# Shaping a minibinder, swap by swap

The target is a mycothiol-dependent maleylpyruvate isomerase metal-binding domain-containing protein from Actinomycetota.

Target sequence: MNSLETSGNHVISAVDELVRVLSPTSDWDWNLPTPSLDWTQAQTAMHTMRACLEYSYQVVGKNMETYQPVLFEKKEGATPADFLPMIATAGRVLQRVVKTASLTDRAWHAYGISDPVGFAAMGVVEVTVHTYDLAKGFGLNFVPSKELADFAIERLFRDTVEFPLVPESDSGSLLLWCAGRIELENSPQRQGWKWNGCVR

Starting binder: MITEAEFKALLANGPPDLDAAAQKALAKRLAESALKGGWSPIAKRQLREYIRNGREEGSLGDSALDDMDPSDADVIRAFLDQ

Predicted complex (target, then binder):
């Protein structure tokens, strides 16, 4: 199983987990603020969908200078029961374009010219870290899985986290720390975090 | 004043791992440079996306801008409003 296929499968795992965790809250108040963000719960969810689609356009379009000049918006009146499946669909679009890409493909991202594996990793971060944000906004407990966190940390946070990771590490919490969401016992909560999408 | 070429070189290496104060200072310097320095439309769009990612991830969001010097925040907002 090649890295394009594996990376794409991680995106699927992330969006399916988001839908599983948040579907029970579909009829809750999504106009509540998302903790740690300047968005409502609905806006955070829609940002997550947009990220997957924007990354899909970058992987296929291979624009080396900018993002594609397109805006993804839900139709007026769309509800959480409508847009949670839309996030899962957006993740499947990203998975399909990553699976069929070339390892040598490159496209622009604001945090580094990246490759299809990189866009998949950035998609995983967008999805699984915002699953944490949305869950917290509804008073639910969620931590990214070790498998998804290991993938994201290895591809995007090698400047932040010393490698190799220990096998028994709590990688989900480590990813949340990398993304500025929590403190760790010996590491204060990060301020001003960013990932690095460049190919090494 | 940061040149368009220097900004492109910064992007080529990926964003530096700066603390919050340094990130805000860099964003202000970039915004000011783009406003005054005759940057190309492409470079201005790249800077807009760089700042937008920081705003969306919280490091340059409205709360972060409210905590900085108001005149510096106004420079960043003026750039974004173009």
């Amino acid at each position: 199983m090649n890295s394009l296929e594996t990376s794409g499968n991680h995106v699927i795992s992330a969006v399916d987990e988001l839908v599983r965790v948040l579907s029970p809250t579909s009829d809750w108040d999504w106009n509540l603020p998302t903790p740690s963000l300047d968005w409502t719960q609905a806006q955070t969810a829609m940002h997550t969908m947009r990220a997957c689609l924007e990354y899909s356009y970058q992987v296929v379009g291979k624009n080396m200078e900018t993002y594609q000049p397109v805006l993804f918006e839900k139709k007026e009146g769309a509800t959480p029961a409508d847009f949670l499946p839309m996030i899962a669909t957006a993740g499947r679009v990203l998975q399909r374009v990553v699976k069929t890409a070339s390892l040598t493909d490159r496209a622009w991202h604001a945090y580094g010219i990246s490759d299809p594996v990189g866009f998949a990793a950035m998609g995983v971060v967008e999805v699984t870290v915002h699953t944490y944000d949305l869950a917290k906004g509804f008073g639910l407990n969620f931590v990214p899985s070790k498998e998804l966190a290991d993938f994201a940390i290895e591809r995007l946070f090698r400047d932040t986290v010393e490698f190799p990771l220990v096998p028994e590490s709590d990688s989900g919490s480590l990813l949340l720390w990398c993304a500025g969401r929590i403190e760790l016992e010996n590491s204060p909560q990060r301020q001003g975090w960013k990932w690095n999408g460049c190919v090494r | 004043m940061i040149t368009e070429a220097e900004f492109k070189a910064l992007l080529a290496n990926g964003p530096p791992d700066l603390d919050a104060a340094a990130q805000k200072a860099l964003a202000k310097r970039l915004a000011e440079s783009a406003l005054k320095g005759g940057w190309s439309p492409i470079a201005k769009r790249q800077l807009r996306e760089y700042i937008r990612n920081g705003r969306e991830e919280g490091s340059l969001g409205d709360s972060a801008l409210d905590d900085m010097d108001p005149s510096d925040a106004d420079v960043i907002r003026a750039f974004l409003d173009q």

Every gain, loss or lack of effect described here is a computed estimate rather than a measurement, as is every structure.

## The third helix and the loop beyond it

What happens if we swap asparagine 53 to methionine in the binder's third helix? The mutant is more likely to bind, by the model, and becomes the incumbent, the design on which further swaps are made. Asn53 rests against the target's Tyr111, while methionine reaches both Tyr111 and Trp195. A flexible, nonpolar side chain probably suits these aromatic neighbors better than an amide.

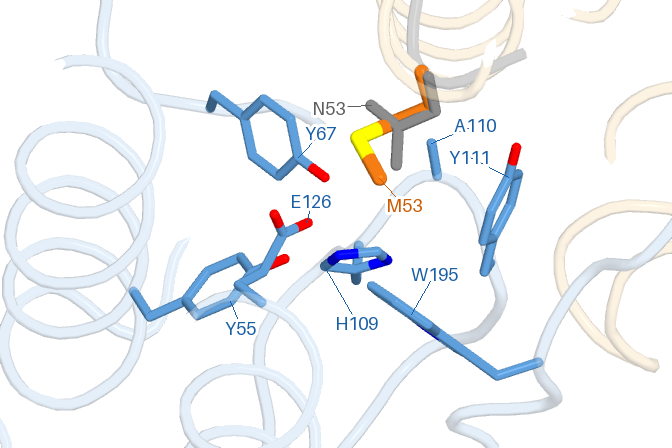
Asparagine 53 (gray) to methionine (orange), with target residues including Tyr111 and Trp195 in blue. Only one of the repeated predictions is pictured each time, with dashes for its possible hydrogen bonds; some don't hold up in repeat predictions, and the text doesn't count them.

Does aspartate 62 to asparagine, in the following loop, make a difference? It is predicted to be harmless but no real help, so the incumbent stays. A hydrogen bond from the binder's backbone to the target's Asp38 gives way to one with the target's backbone at Ser36, apparently an even trade.

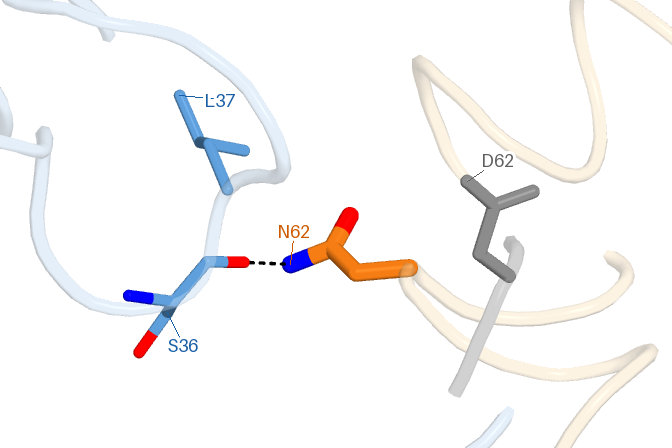
Aspartate 62 to asparagine beside the target's Ser36 and Leu37, with the old binder overlaid on the new pose.

What about isoleucine 42 to serine, back in the third helix? The calculation strongly favors it, making this the new incumbent. Isoleucine presses a greasy group against the target's charged Glu65, whereas serine offers it a hydrogen bond. The binder's first helix also engages: Lys8 forms a salt bridge with that glutamate, and Leu11 and Ala12 make backbone-to-backbone hydrogen bonds with the target's Gly112 and Ile113. The smaller side chain may let the proteins settle closer.

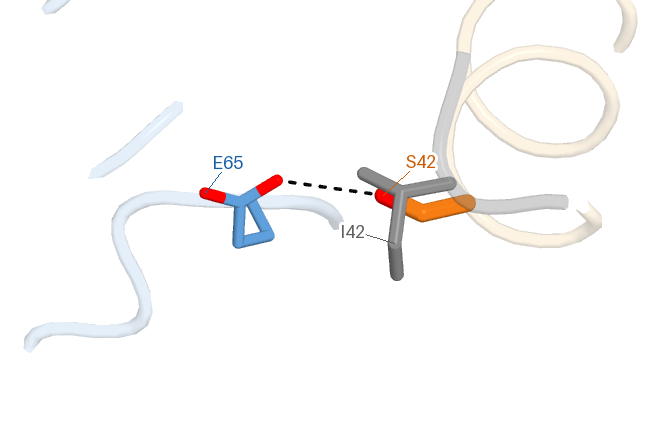
Isoleucine 42 to serine next to the target's Glu65.

## The first loop and the helices around it

How do alanine 12 to asparagine, glycine 14 to asparagine and arginine 52 to serine fare together? This mutant, spanning the first helix, first loop and third helix, is disfavored by the calculation. Asn12 keeps the backbone bond to the target's Ile113, and the two asparagines add hydrogen bonds to its Trp108 and Lys194. However, Ser52 gives up a salt bridge to the target's Glu54. That loss may outweigh the gains, though no single swap can be blamed.

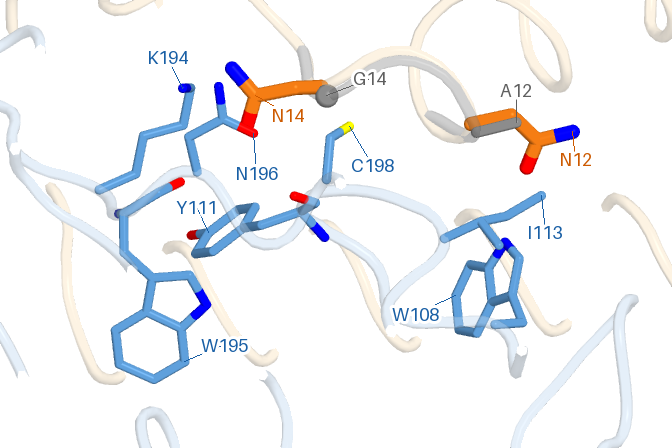
Alanine 12 and glycine 14 to asparagine, near the target's Trp108, Ile113, Lys194 and Asn196.

What if proline 16 to glutamate and aspartate 17 to isoleucine, in the loop, join glutamine 46 to lysine in the third helix? The set is predicted to be very harmful, and the model cannot place the binder reliably. In the incumbent, Pro16 only grazes the target, but Asp17 forms a salt bridge with its Arg190, and Gln46 hydrogen-bonds to its Trp108 and Glu65 backbone. Replacing both polar anchors is a plausible cause.

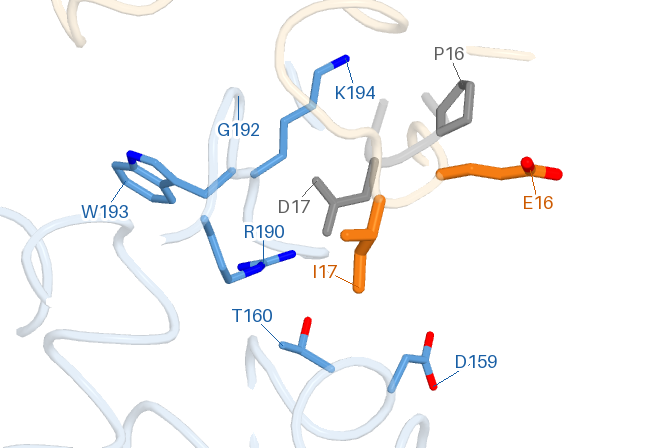
Proline 16 to glutamate and aspartate 17 to isoleucine, with the target's Thr160, Arg190 and Lys194.

What does aspartate 17 to histidine do alone? By the model, binding becomes less likely. Histidine hydrogen-bonds to the target's Arg190 and touches its Trp193, but loses the salt bridge and a bond to the target's Lys194 backbone. A mostly neutral ring seems a poor substitute for a negative charge here.

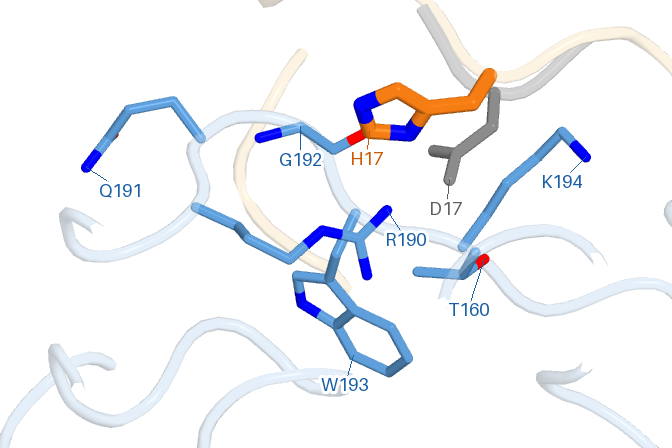
Aspartate 17 to histidine among the target's Arg190, Trp193 and Lys194.

## Facing the target's Glu65 and aromatic loop

How does the binder take glutamine 46 to phenylalanine? The swap is strongly disfavored by the calculation, which finds no dependable binding arrangement. Glutamine both lies against the target's Glu65 and Trp108 and hydrogen-bonds to them. Phenylalanine cannot make those bonds, and its ring may be too bulky.

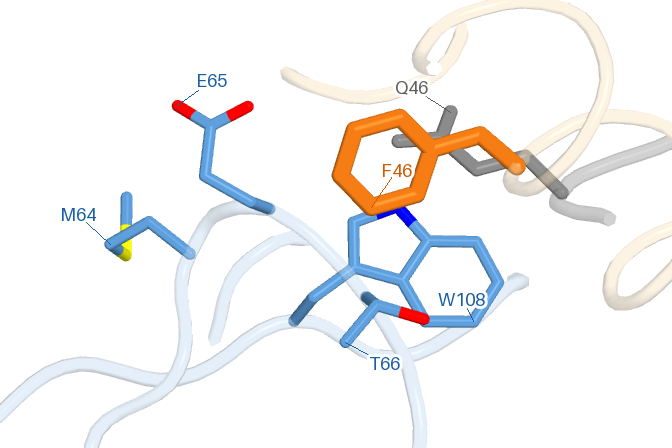
Glutamine 46 to phenylalanine, with the target's Glu65, Thr66 and Trp108.

And methionine 53 to tyrosine, farther along the same helix? The model rates this mutant far less likely to bind. Tyrosine hydrogen-bonds to the target's Tyr55 and Tyr67 and lies along its His109, Ala110 and Tyr111, while losing Trp195. These contacts hardly explain the drop; perhaps a rigid ring fits less comfortably than pliable methionine.

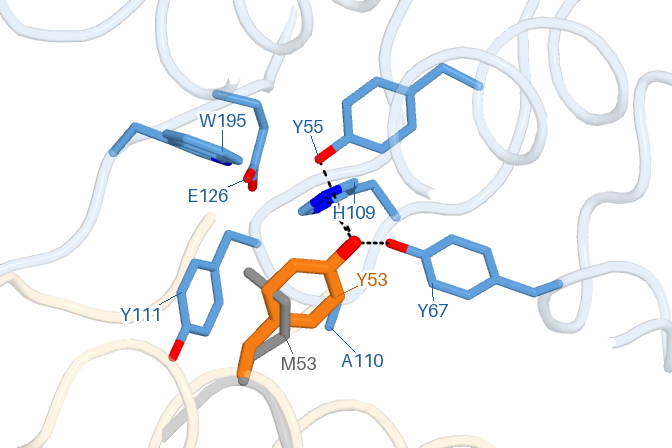
Methionine 53 to tyrosine amid the target's Tyr55, Tyr67, Tyr111 and Trp195.

Does it matter if we swap lysine 8 to arginine in the first helix? The predicted harm is large. Although the charge is unchanged, the salt bridge to the target's Glu65 disappears, as do the backbone bonds to its Gly112 and Ile113. The seating of this helix seems to depend on lysine's shape.

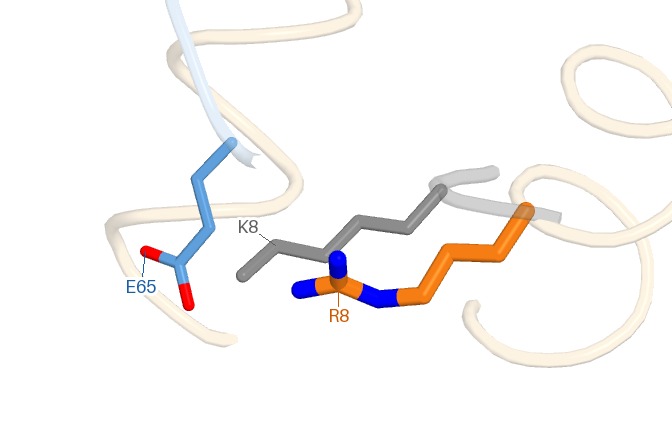
Lysine 8 to arginine, with the target's Glu65.

One turn along, what comes of leucine 11 to phenylalanine? The calculation disfavors it heavily and yields no trustworthy placement. Leu11 meets the target's Gly112 through its backbone, and a bigger side chain may prevent that close approach.

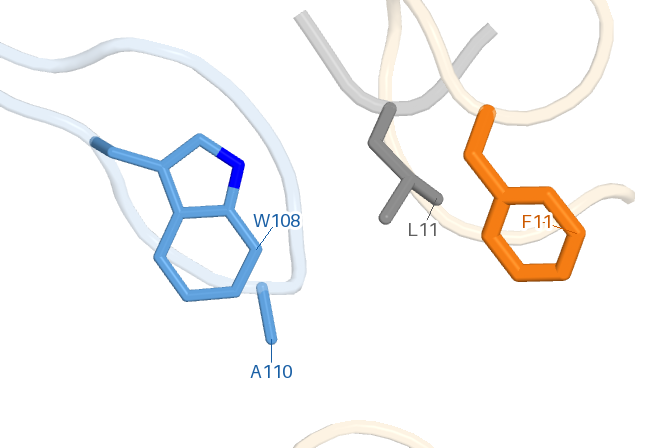
Leucine 11 to phenylalanine, with the target's Trp108 and Ala110.

## Around the target's Trp193 and Lys194

What is the effect of aspartate 17 to glycine in the first loop? It is predicted to be harmful. Glycine makes no lasting contact, so this position's links to the target's Arg190 and Lys194 vanish, and the binder's Pro15 also leaves that lysine. As with histidine, the missing carboxylate is the likely reason.

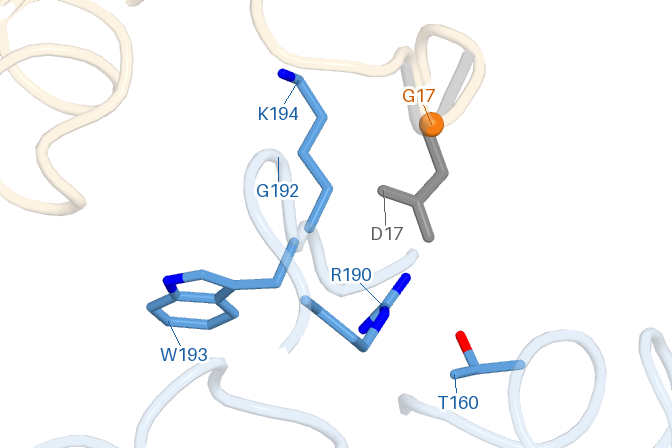
Aspartate 17 to glycine, with the target's Arg190 and Lys194.

How about glutamate 57 to methionine, at the end of the third helix? The mutant is less likely to bind, by the model. Glutamate rests on the target's Trp193, and methionine adds its Tyr111 and Trp195, but the binder's Asp17 loses its bond to the target's Lys194 backbone. The extra nonpolar contact apparently does not pay for what is lost.

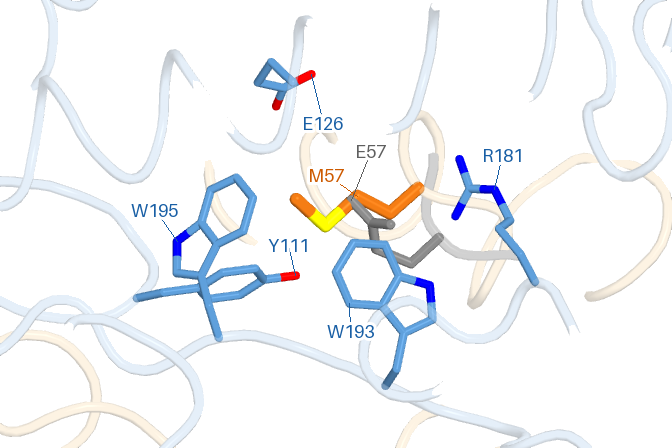
Glutamate 57 to methionine beside the target's Tyr111, Trp193 and Trp195.

What follows from combining alanine 12 to arginine, glycine 54 to proline and glutamate 57 to glycine? The calculation strongly disfavors the trio and leaves the binder's position uncertain. The original residues lie by the target's Ile113, Tyr111 and Trp193, respectively. Proline and glycine could destabilize the third helix, and arginine could crowd the first, but their effects cannot be separated.

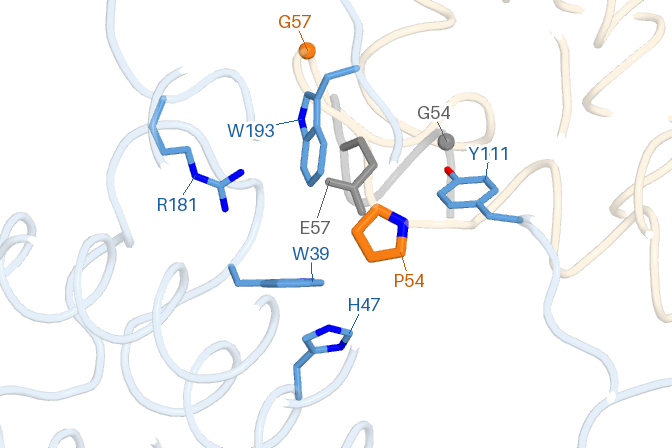
Glycine 54 to proline and glutamate 57 to glycine, overlaid on the incumbent's pose near the target's Tyr111 and Trp193.

Where do glutamine 23 to glutamate, arginine 45 to glutamate and aspartate 62 to proline lead? Together they are predicted to be helpful, and the mutant becomes the incumbent. In the second helix, Glu23 forms a salt bridge with the target's Lys194, where glutamine had no stable partner. In the third, Glu45 leans on the target's Thr66 as arginine did. In the loop, Pro62 settles against the target's Asp38, which the like-charged aspartate only brushed.

The binder's Met53 also shifts from the target's Trp195 to its Tyr67 and His109, and the binder's Arg52 loses its salt bridge. Better charge matching may explain the net gain, but the credit belongs to the set.

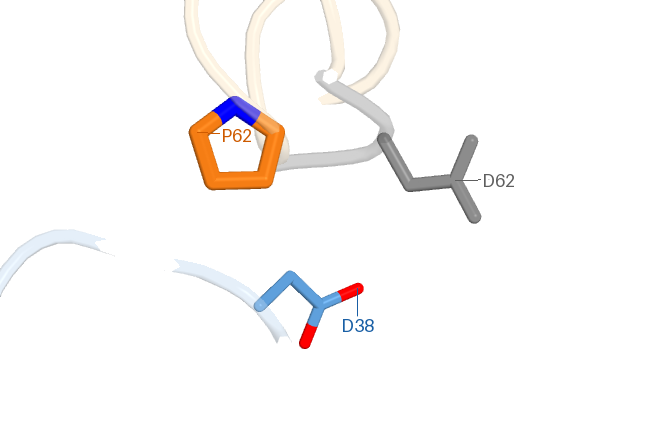
Aspartate 62 to proline beside the target's Asp38, with the old binder overlaid on the new pose.

What does proline 15 to glutamate bring to the first loop? A lower chance of binding, according to the model. Glutamate gains a salt bridge to the target's Lys194 but gives up proline's contact with its Tyr111. That lysine already pairs with the binder's Glu23, so another acid may be worth less than a ring that stiffens the loop.

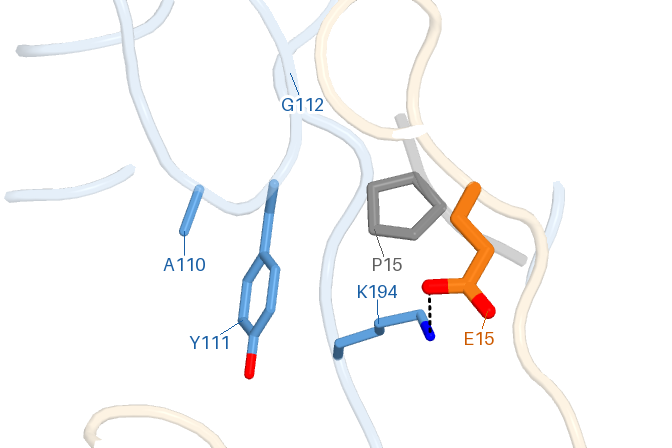
Proline 15 to glutamate near the target's Tyr111 and Lys194.

## The first helix and the patch around the target's His47

How do leucine 11 to phenylalanine, glutamate 56 to aspartate and proline 62 to glutamate work out? They are predicted to be very harmful. In the third helix, Asp56 keeps contact with the target's Trp39 and adds its His47, while the backbone of Glu62 bonds to its Asp38. The first helix, however, loses its backbone bonds to the target's Gly112 and Ile113. Phe11 is the main suspect, since it is strongly disfavored alone.

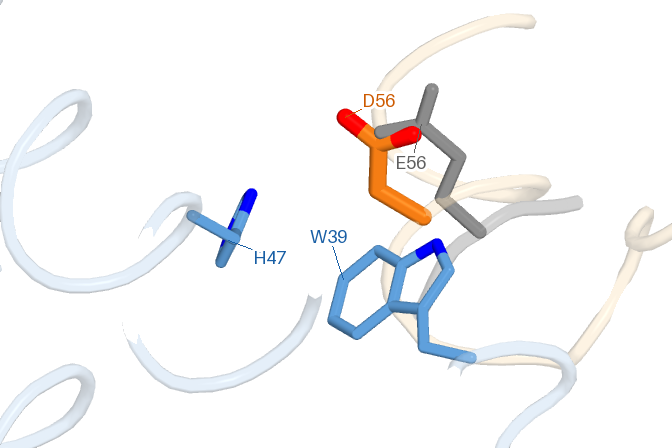
Glutamate 56 to aspartate beside the target's Trp39 and His47.

And what of alanine 12 to tyrosine, serine 42 to histidine and glutamate 57 to methionine? This mutant is far less likely to bind, by the model. His42 still hydrogen-bonds to the target's Glu65, but the binder's Lys8 salt bridge and the backbone bonds at positions 11 and 12 are gone. Met57 trades the incumbent's hydrogen bonds with the target's His47 and His130 for packing and a backbone bond to its Trp193. Bulk at 12 or 42 may unseat the first helix, and Met57 was already disfavored alone.

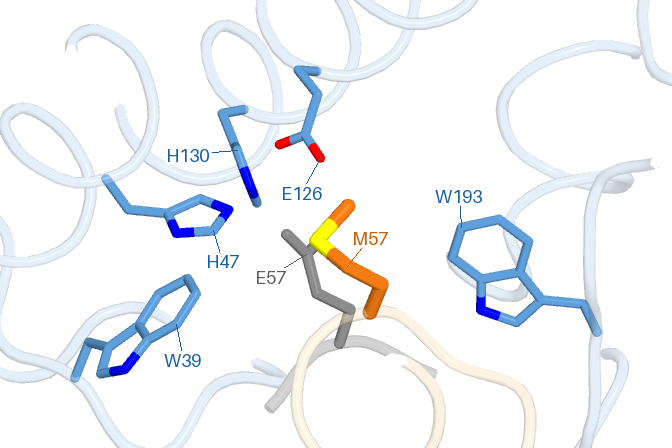
Glutamate 57 to methionine among the target's His47, Glu126, His130 and Trp193.

## What this target wants from a binder

The best design overall is far more likely to bind than the start, by the model, and its interface is confidently predicted. It carries Glu23, Ser42, Glu45, Met53 and Pro62.

Its sequence: MITEAEFKALLANGPPDLDAAAEKALAKRLAESALKGGWSPSAKEQLREYIRMGREEGSLGPSALDDMDPSDADVIRAFLDQ

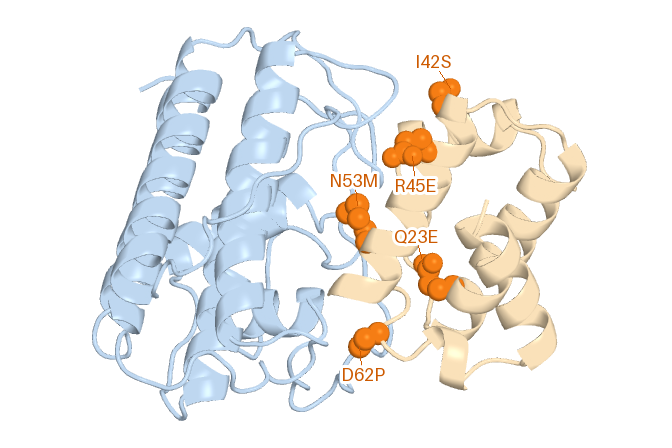
The whole final complex, with the target pale blue, the binder pale orange and side chains that differ from the start as orange spheres.

Around the target's Glu65 and Trp108, the predictions favor a small polar serine at binder position 42, lysine at 8 and glutamine at 46. Keeping Leu11 and Ala12 goes with close backbone pairing to the target's Gly112 and Ile113. The aromatic patch around the target's Tyr111 is best served by flexible methionine at binder position 53 and proline at 15.

The calculations also favor aspartate at binder position 17, facing the target's Arg190, and glutamate at 57, near its histidines. Glu23, Glu45 and Pro62 in the binder are favored as a group.

They argue against aromatic rings at binder positions 11, 46 and 53, arginine at 8, and removing the charge at 17. Added contacts are rarely favored when they displace the polar links already in place.